# Substitutions in a minibinder against a Paraclostridium bifermentans protein

The starting design is a 94-residue minibinder that lays two strands alongside strands of its target, with a loop and a helix adding side-chain contacts. The target is an endonuclease/exonuclease/phosphatase family protein from Paraclostridium bifermentans, possibly just one domain of it. All structures and binding changes here are computational predictions, not observations.

Target: MKIITYNIHKGMDAHNKDTLNGLLSFFKKINADVICLQEVLESIHYKILNDLNIKGYFFKTVELKGDNYGIAIYFIECVKHIDGFYLSSKKEQRGFIHTQFFINNKLVNIINTHLGLNEEEKYRLRKFIVM

Starting design: EEEEIIYFAIYIRVKDADGSEETYGIFDYVDDDDDFEDNIRVIDVEIPPDSDYTFFINANARADDDDDDDDDDVDDLRPAFADLADEIFEIIDS

Binder strand 3 pairs its backbone with target Met1, Ile3 and Thr5, and strand 4 with target Asn109, Ile111 and Thr113. Binder Phe36 and Ile40 rest on target Leu23 and Phe26, while the binder's helix covers target Phe96 and Ile111. Each substitution is made in the running best, initially this design.

## Variant 1: Val42Ser

Q: What does Val42Ser do to predicted complex formation?

A: It leaves it about the same, so Val42 stays. On strand 3, valine lies against target Lys2, whereas serine only grazes target Ile3 and Ile4. This side-chain contact seems to contribute little.

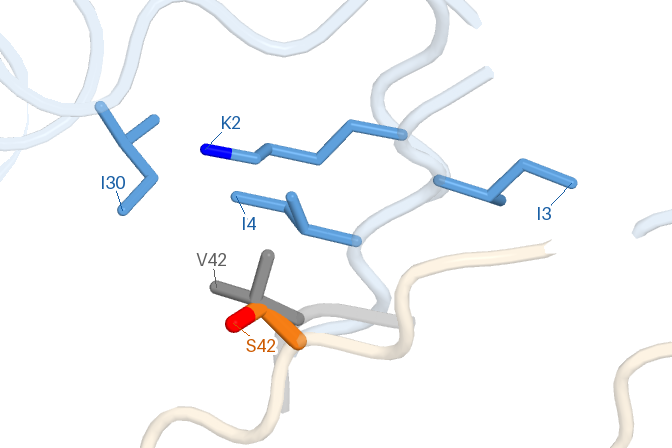
Val42Ser near target Lys2, Ile3, Ile4 and Ile30, with the old side chain gray, the new one orange and target residues blue. These views use one predicted model apiece and draw its polar contacts as dashes; some don't hold up in repeat predictions, and the text doesn't count them.

## Variant 2: Phe27Gln

Q: What is the expected binding outcome of Phe27Gln?

A: Probably unchanged binding, and Phe27 is kept. This strand 2 ring only brushes target Val130 and Met131, and glutamine finds no lasting partner in the shifted pose. There seems to be little contact to lose.

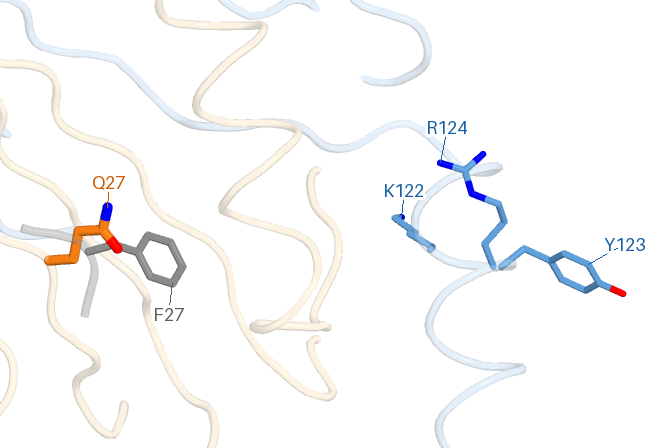
Phe27Gln with target Lys122, Tyr123 and Arg124.

## Variant 3: Ile40Phe

Q: How would binding shift if the binder took on Ile40Phe?

A: It is predicted to hold about level, so Ile40 stays. In this loop, isoleucine touches target Tyr6, Leu23 and Phe26. Phenylalanine keeps the aromatic partners but loses the leucine as the binder moves. Extra bulk brings no apparent benefit.

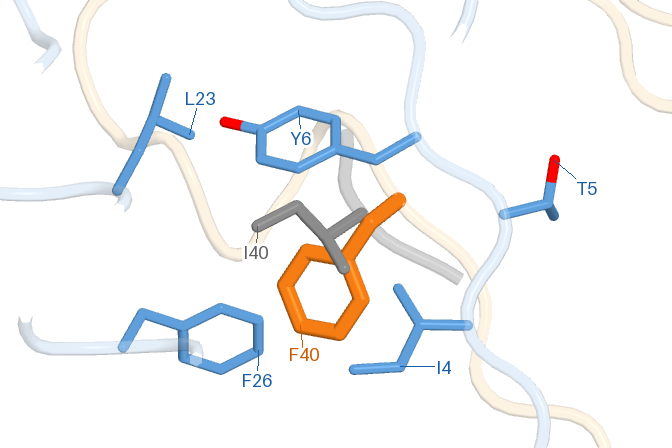
Ile40Phe with target Ile4, Thr5, Tyr6, Leu23 and Phe26.

## Variant 4: Ala59Val

Q: Weaker or stronger: the binder with Ala59Val?

A: Stronger, by prediction, and this becomes the running best. Alanine on strand 4 hardly reaches target Gln38, Thr113, His114 and Leu115. In an adjusted pose, valine sits against target Thr113 and Leu115. Its branched side chain suits a strand and plausibly fills space that alanine leaves empty.

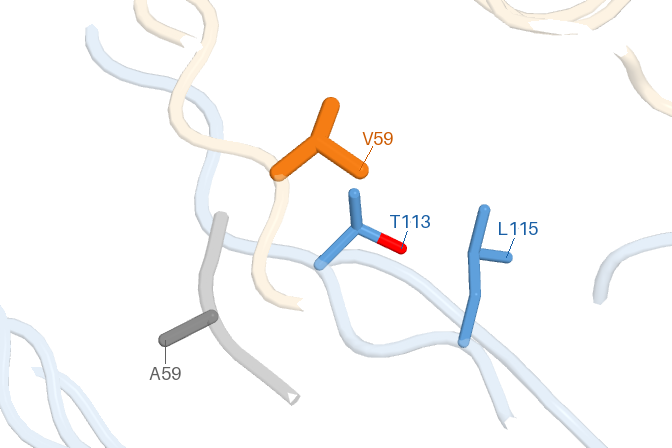
Ala59Val with target Thr113 and Leu115, the old binder overlaid on the new pose.

## Variant 5: Asp32Met

Q: How does Asp32Met compare with the running best?

A: It is predicted to outperform it, and Met32 is carried forward with Val59. The loop aspartate hydrogen-bonds to target His9, whereas methionine lies against target His9 and Ala14. The pose shifts, and binder Asn58 gains a hydrogen bond to the backbone of target Leu115. A flexible nonpolar chain may suit this patch better than a charge.

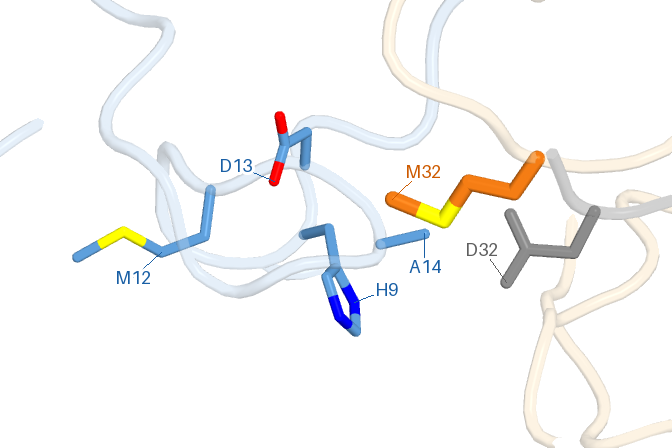
Asp32Met with target His9, Met12, Asp13 and Ala14.

## Variant 6: Thr54Asn

Q: Should Thr54Asn be considered a downgrade from the running best?

A: Yes, a predicted downgrade, so Thr54 stays. Threonine on strand 4 rests on target Asn109. Asparagine touches target Val108 and forms backbone bonds with target Leu107 and Asn109, while binder Tyr53 loses its pairing with that Asn109. The strand appears to slip, perhaps because asparagine favors strands less than threonine does.

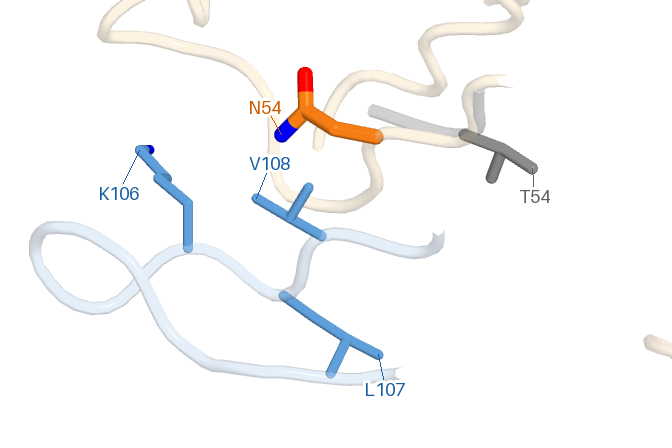
Thr54Asn with target Lys106, Leu107 and Val108, the old binder overlaid on the new pose.

## Variant 7: Arg41Leu

Q: What does Arg41Leu do to predicted complex formation?

A: It disfavors it, and Arg41 is retained. Leucine keeps this strand 3 position's backbone bond to target Thr5 and adds side-chain contact there. However, the binder moves, and its Asn58 loses the bond to target Leu115. The local gain may not cover losses elsewhere.

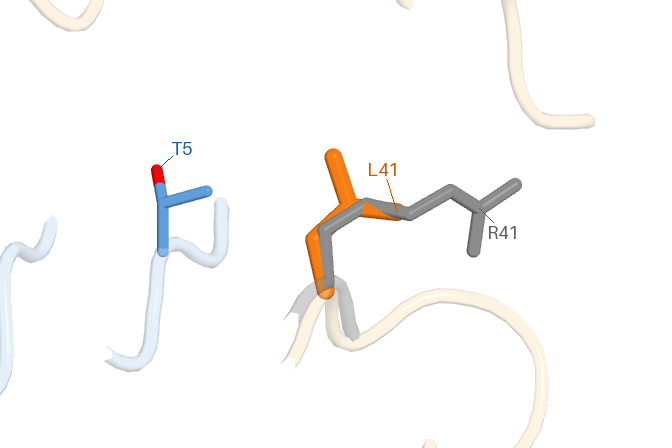
Arg41Leu with target Thr5.

## Variant 8: Ile43Met

Q: What is the expected binding outcome of Ile43Met?

A: Probably much diminished binding, so Ile43 stays. Either residue pairs its backbone with target Ile3, but with methionine the pose changes and binder Asn58 and Val59 lose bonds to target Leu115 and His114, respectively. Branched isoleucine may brace strand 3, though the local contacts do not explain so large a drop.

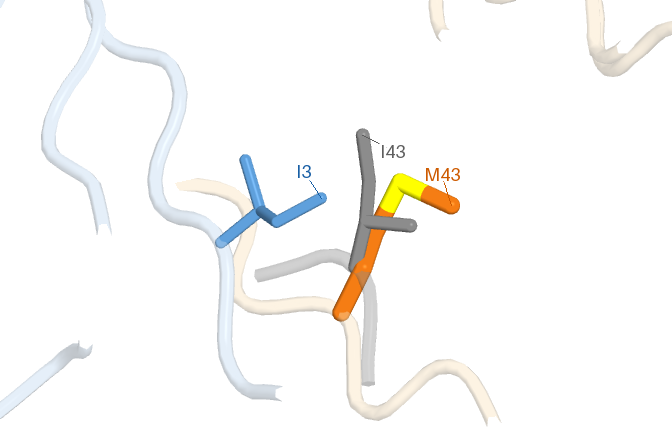
Ile43Met with target Ile3.

## Variant 9: Ile88Thr

Q: How would binding shift if the binder took on Ile88Thr?

A: It is predicted to weaken sharply, and Ile88 is kept. Isoleucine reaches from the helix to target Phe96 and Ile111. Smaller, polar threonine holds no lasting contact, and the binder shifts. This greasy patch appears to need a substantial hydrophobic partner.

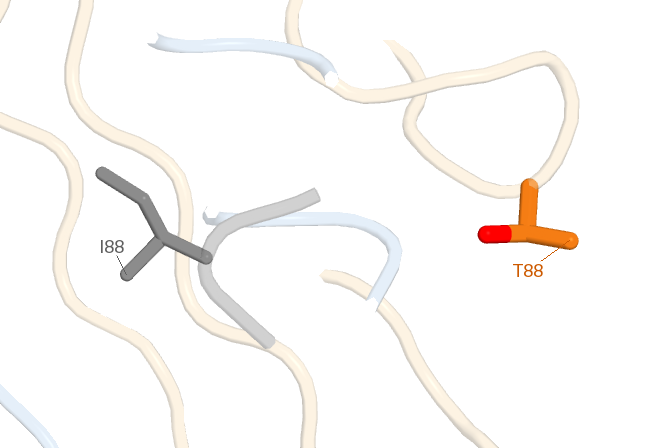
Ile88Thr, the old binder overlaid on the new pose, with no target residue near enough to draw.

## Variant 10: Asp34Leu

Q: Weaker or stronger: the binder with Asp34Leu?

A: Weaker, by prediction, so Asp34 stays. Neither residue holds onto the target from this loop, so direct contacts do not explain the result. The pose moves, possibly because the loop changes shape.

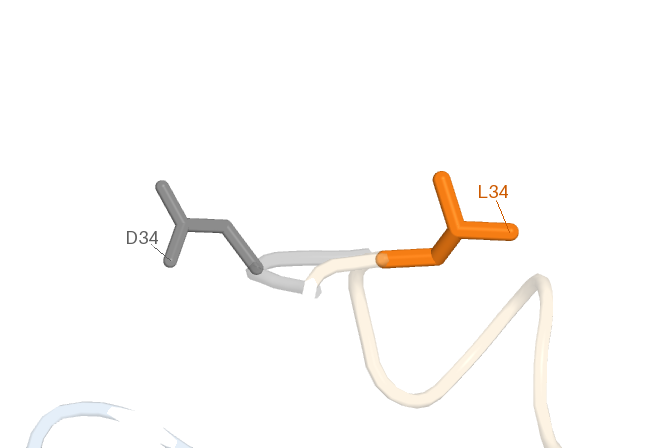
Asp34Leu, the old binder overlaid on the new pose, with no target residue in drawing range.

## Variant 11: Arg41Ala

Q: How does Arg41Ala compare with the running best?

A: It is predicted to underperform by a wide margin, and Arg41 remains. The backbone bond to target Thr5 survives, but binder Tyr53 and Thr54 trade target Asn109 for Leu107, suggesting that strand 4 slides. Since leucine also falls short, arginine's length or charge may help maintain the pose.

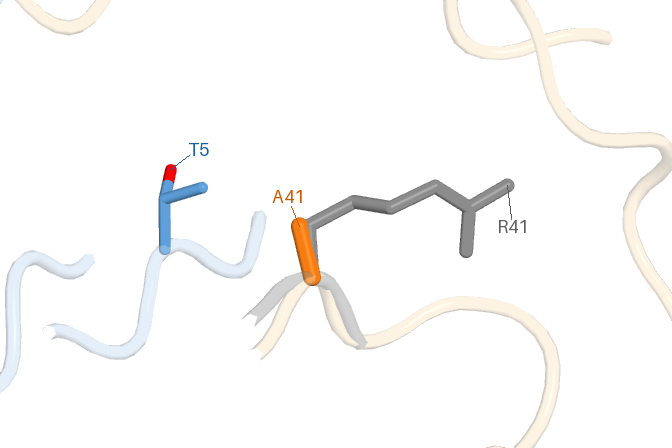
Arg41Ala with target Thr5.

## Variant 12: Asp50His

Q: Should Asp50His be considered a downgrade from the running best?

A: Yes, a predicted downgrade, so Asp50 stays. Both loop residues only skim target Lys106, though histidine gives up a negative charge that could attract it. Binder Asn58 also loses its hold on target Thr113 and Leu115, for no obvious local reason.

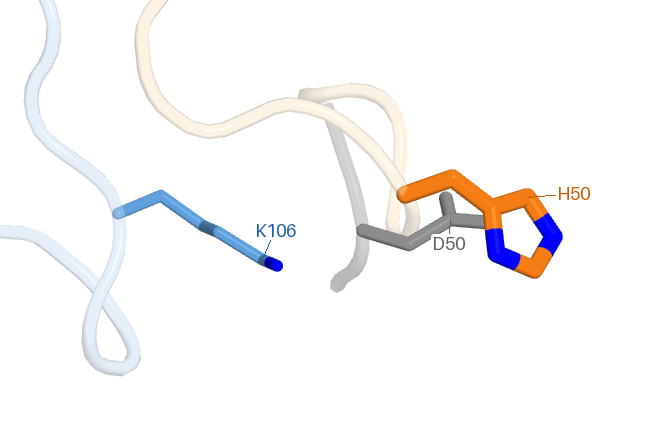
Asp50His with target Lys106.

## Variant 13: Asp44Glu

Q: What does Asp44Glu do to predicted complex formation?

A: It disfavors it, and Asp44 is retained. Aspartate on strand 3 lies against target Lys2, while glutamate just grazes target Met1 and Lys2. In the altered pose, binder Phe55 leaves target Val108 and Ile110. The charge is unchanged, so length seems to matter.

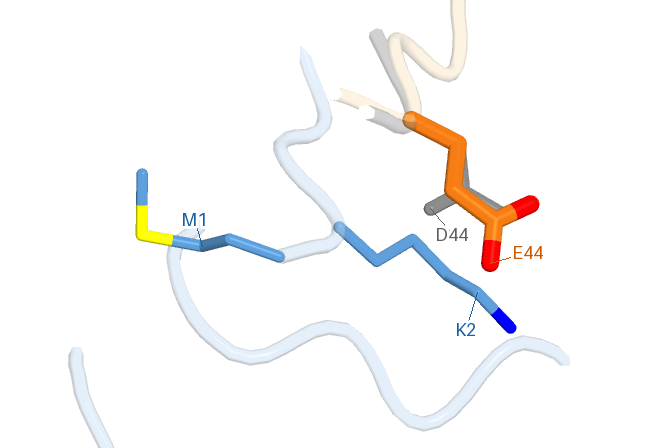
Asp44Glu with target Met1 and Lys2.

## Variant 14: Phe56Leu

Q: What is the expected binding outcome of Phe56Leu?

A: Probably unchanged binding, and Phe56 stays. The strand 4 ring covers target Ile111 and Thr113, whereas leucine scarcely reaches that Ile111. As the pose adjusts, binder Ile88 picks up target Thr113 and binder Ile40 gains target Leu23 and Phe27, which may compensate.

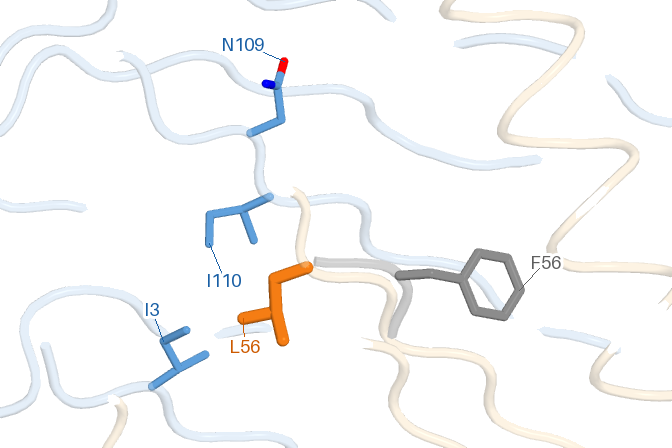
Phe56Leu with target Ile3, Asn109 and Ile110, the old binder overlaid on the new pose.

## Variant 15: Glu87Leu

Q: How would binding shift if the binder took on Glu87Leu?

A: It is predicted to weaken, so Glu87 is kept. From the helix, glutamate lightly touches target Leu125, Arg126 and Phe128. Leucine settles against target Arg126 and Ile129, while binder Phe89 loses target Ile111. Attraction between glutamate and the arginine may be worth more than the added packing.

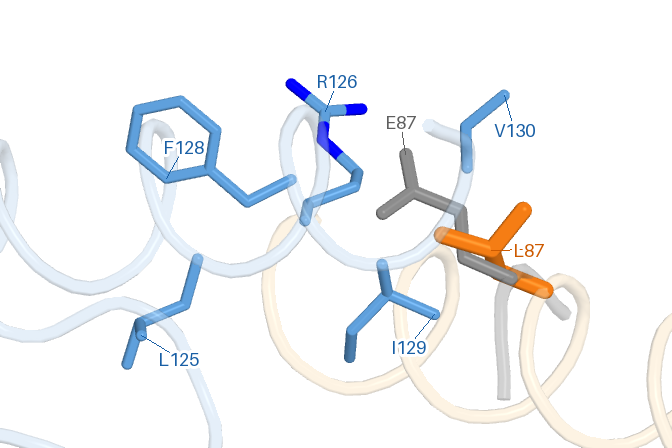
Glu87Leu with target Leu125, Arg126, Phe128, Ile129 and Val130.

## Variant 16: Ile92Thr

Q: Weaker or stronger: the binder with Ile92Thr?

A: Weaker, by prediction, and Ile92 stays. This helix isoleucine meets target His98, Asn109 and Ile111. Threonine loses target Asn109, as do binder Tyr53 and Thr54 in the shifted pose. The larger nonpolar side chain probably helps seat the helix and the neighboring strand.

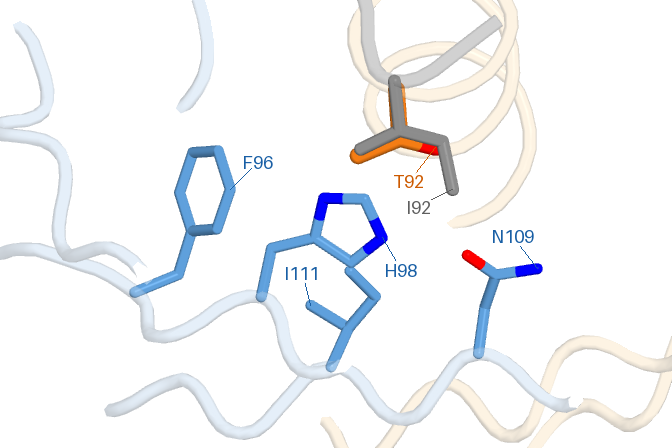
Ile92Thr with target Phe96, His98, Asn109 and Ile111.

## Variant 17: Phe27His

Q: How does Phe27His compare with the running best?

A: It is predicted to underperform, so Phe27 remains. Neither ring has a lasting target contact, although the pose moves. The contacts do not explain why histidine costs something when glutamine, tried in the starting design, does not.

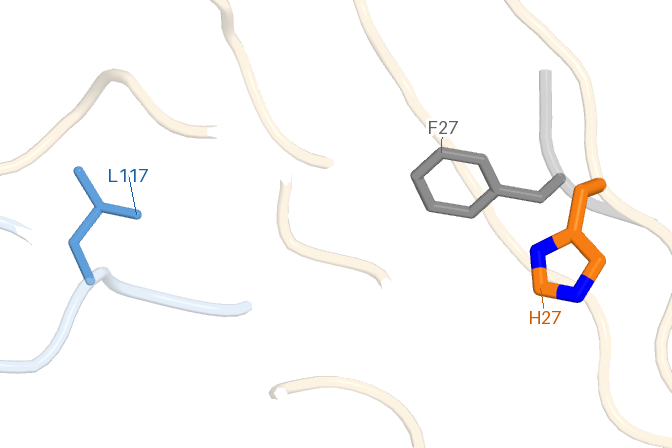
Phe27His with target Leu117.

## Variant 18: Ile40Ser

Q: Should Ile40Ser be considered a downgrade from the running best?

A: No, a predicted upgrade, and Ser40 joins Met32 and Val59 in the running best. Serine keeps isoleucine's contacts with target Tyr6 and Phe26 and adds target Ile4. Binder Val42 also reaches that Ile4, and binder Asn39 gains a hydrogen bond to target Tyr6. A small residue may let the loop nestle closer, consistent with phenylalanine offering no gain.

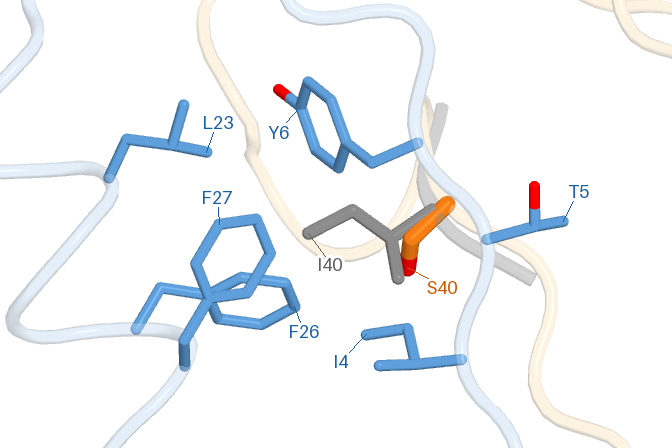
Ile40Ser with target Ile4, Thr5, Tyr6, Leu23, Phe26 and Phe27.

## Variant 19: Arg41Val

Q: What does Arg41Val do to predicted complex formation?

A: It disfavors it, and Arg41 stays. Like leucine, valine keeps the backbone bond to target Thr5 and adds side-chain contact. The pose shifts, and binder Met32 leaves target His9 and Ala14. Every nonpolar replacement tried falls short, suggesting a role for arginine that its direct contacts do not reveal.

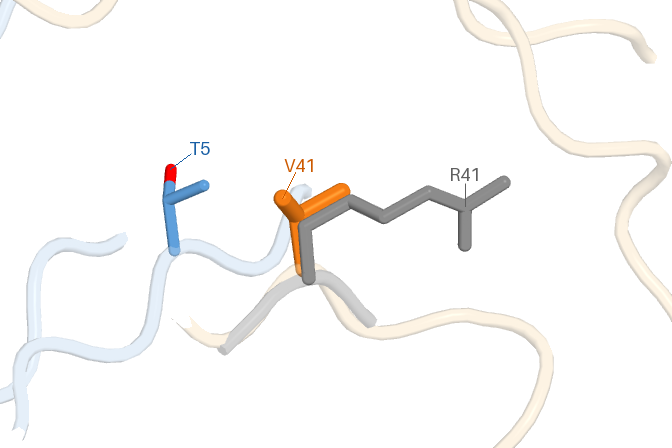
Arg41Val with target Thr5.

## The resulting design

The best design overall carries Asp32Met, Ile40Ser and Ala59Val. It is predicted to bind far better than the starting design, and its interface is modelled with confidence.

Final design: EEEEIIYFAIYIRVKDADGSEETYGIFDYVDMDDDFEDNSRVIDVEIPPDSDYTFFINVNARADDDDDDDDDDVDDLRPAFADLADEIFEIIDS

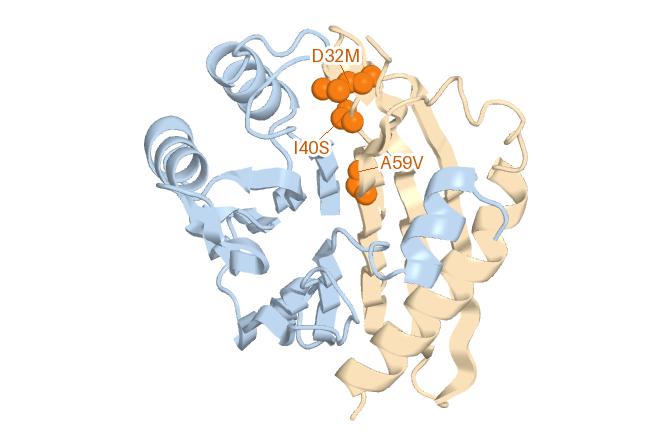
The whole final complex, with the target pale blue, the binder pale orange and side chains that differ from the start as orange spheres.

## What this target wants from a binder

The predictions favor backbone pairing on two fronts: binder Arg41, Ile43 and Val45 along target Thr5, Ile3 and Met1, and binder Tyr53, Phe55, Ile57 and Val59 along target Asn109 to Thr113. Branched side chains suit binder positions 43, 54 and 59, while positions 42 and 56 tolerate the smaller residues tried.

Around these strands, the predictions favor hydrophobic Ile88 and Ile92 over target Phe96, His98 and Ile111, flexible Met32 against target His9 and Ala14, and small Ser40 beside target Tyr6 and Phe26. They also favor keeping the binder's charged Asp34, Arg41, Asp44, Asp50 and Glu87.

The changes to avoid, on these predictions, are threonine in place of the helix isoleucines, methionine at binder position 43, nonpolar replacements for Arg41, and substitutions that pull strand 4 out of register. An added contact at the substituted residue is no guarantee of better predicted binding.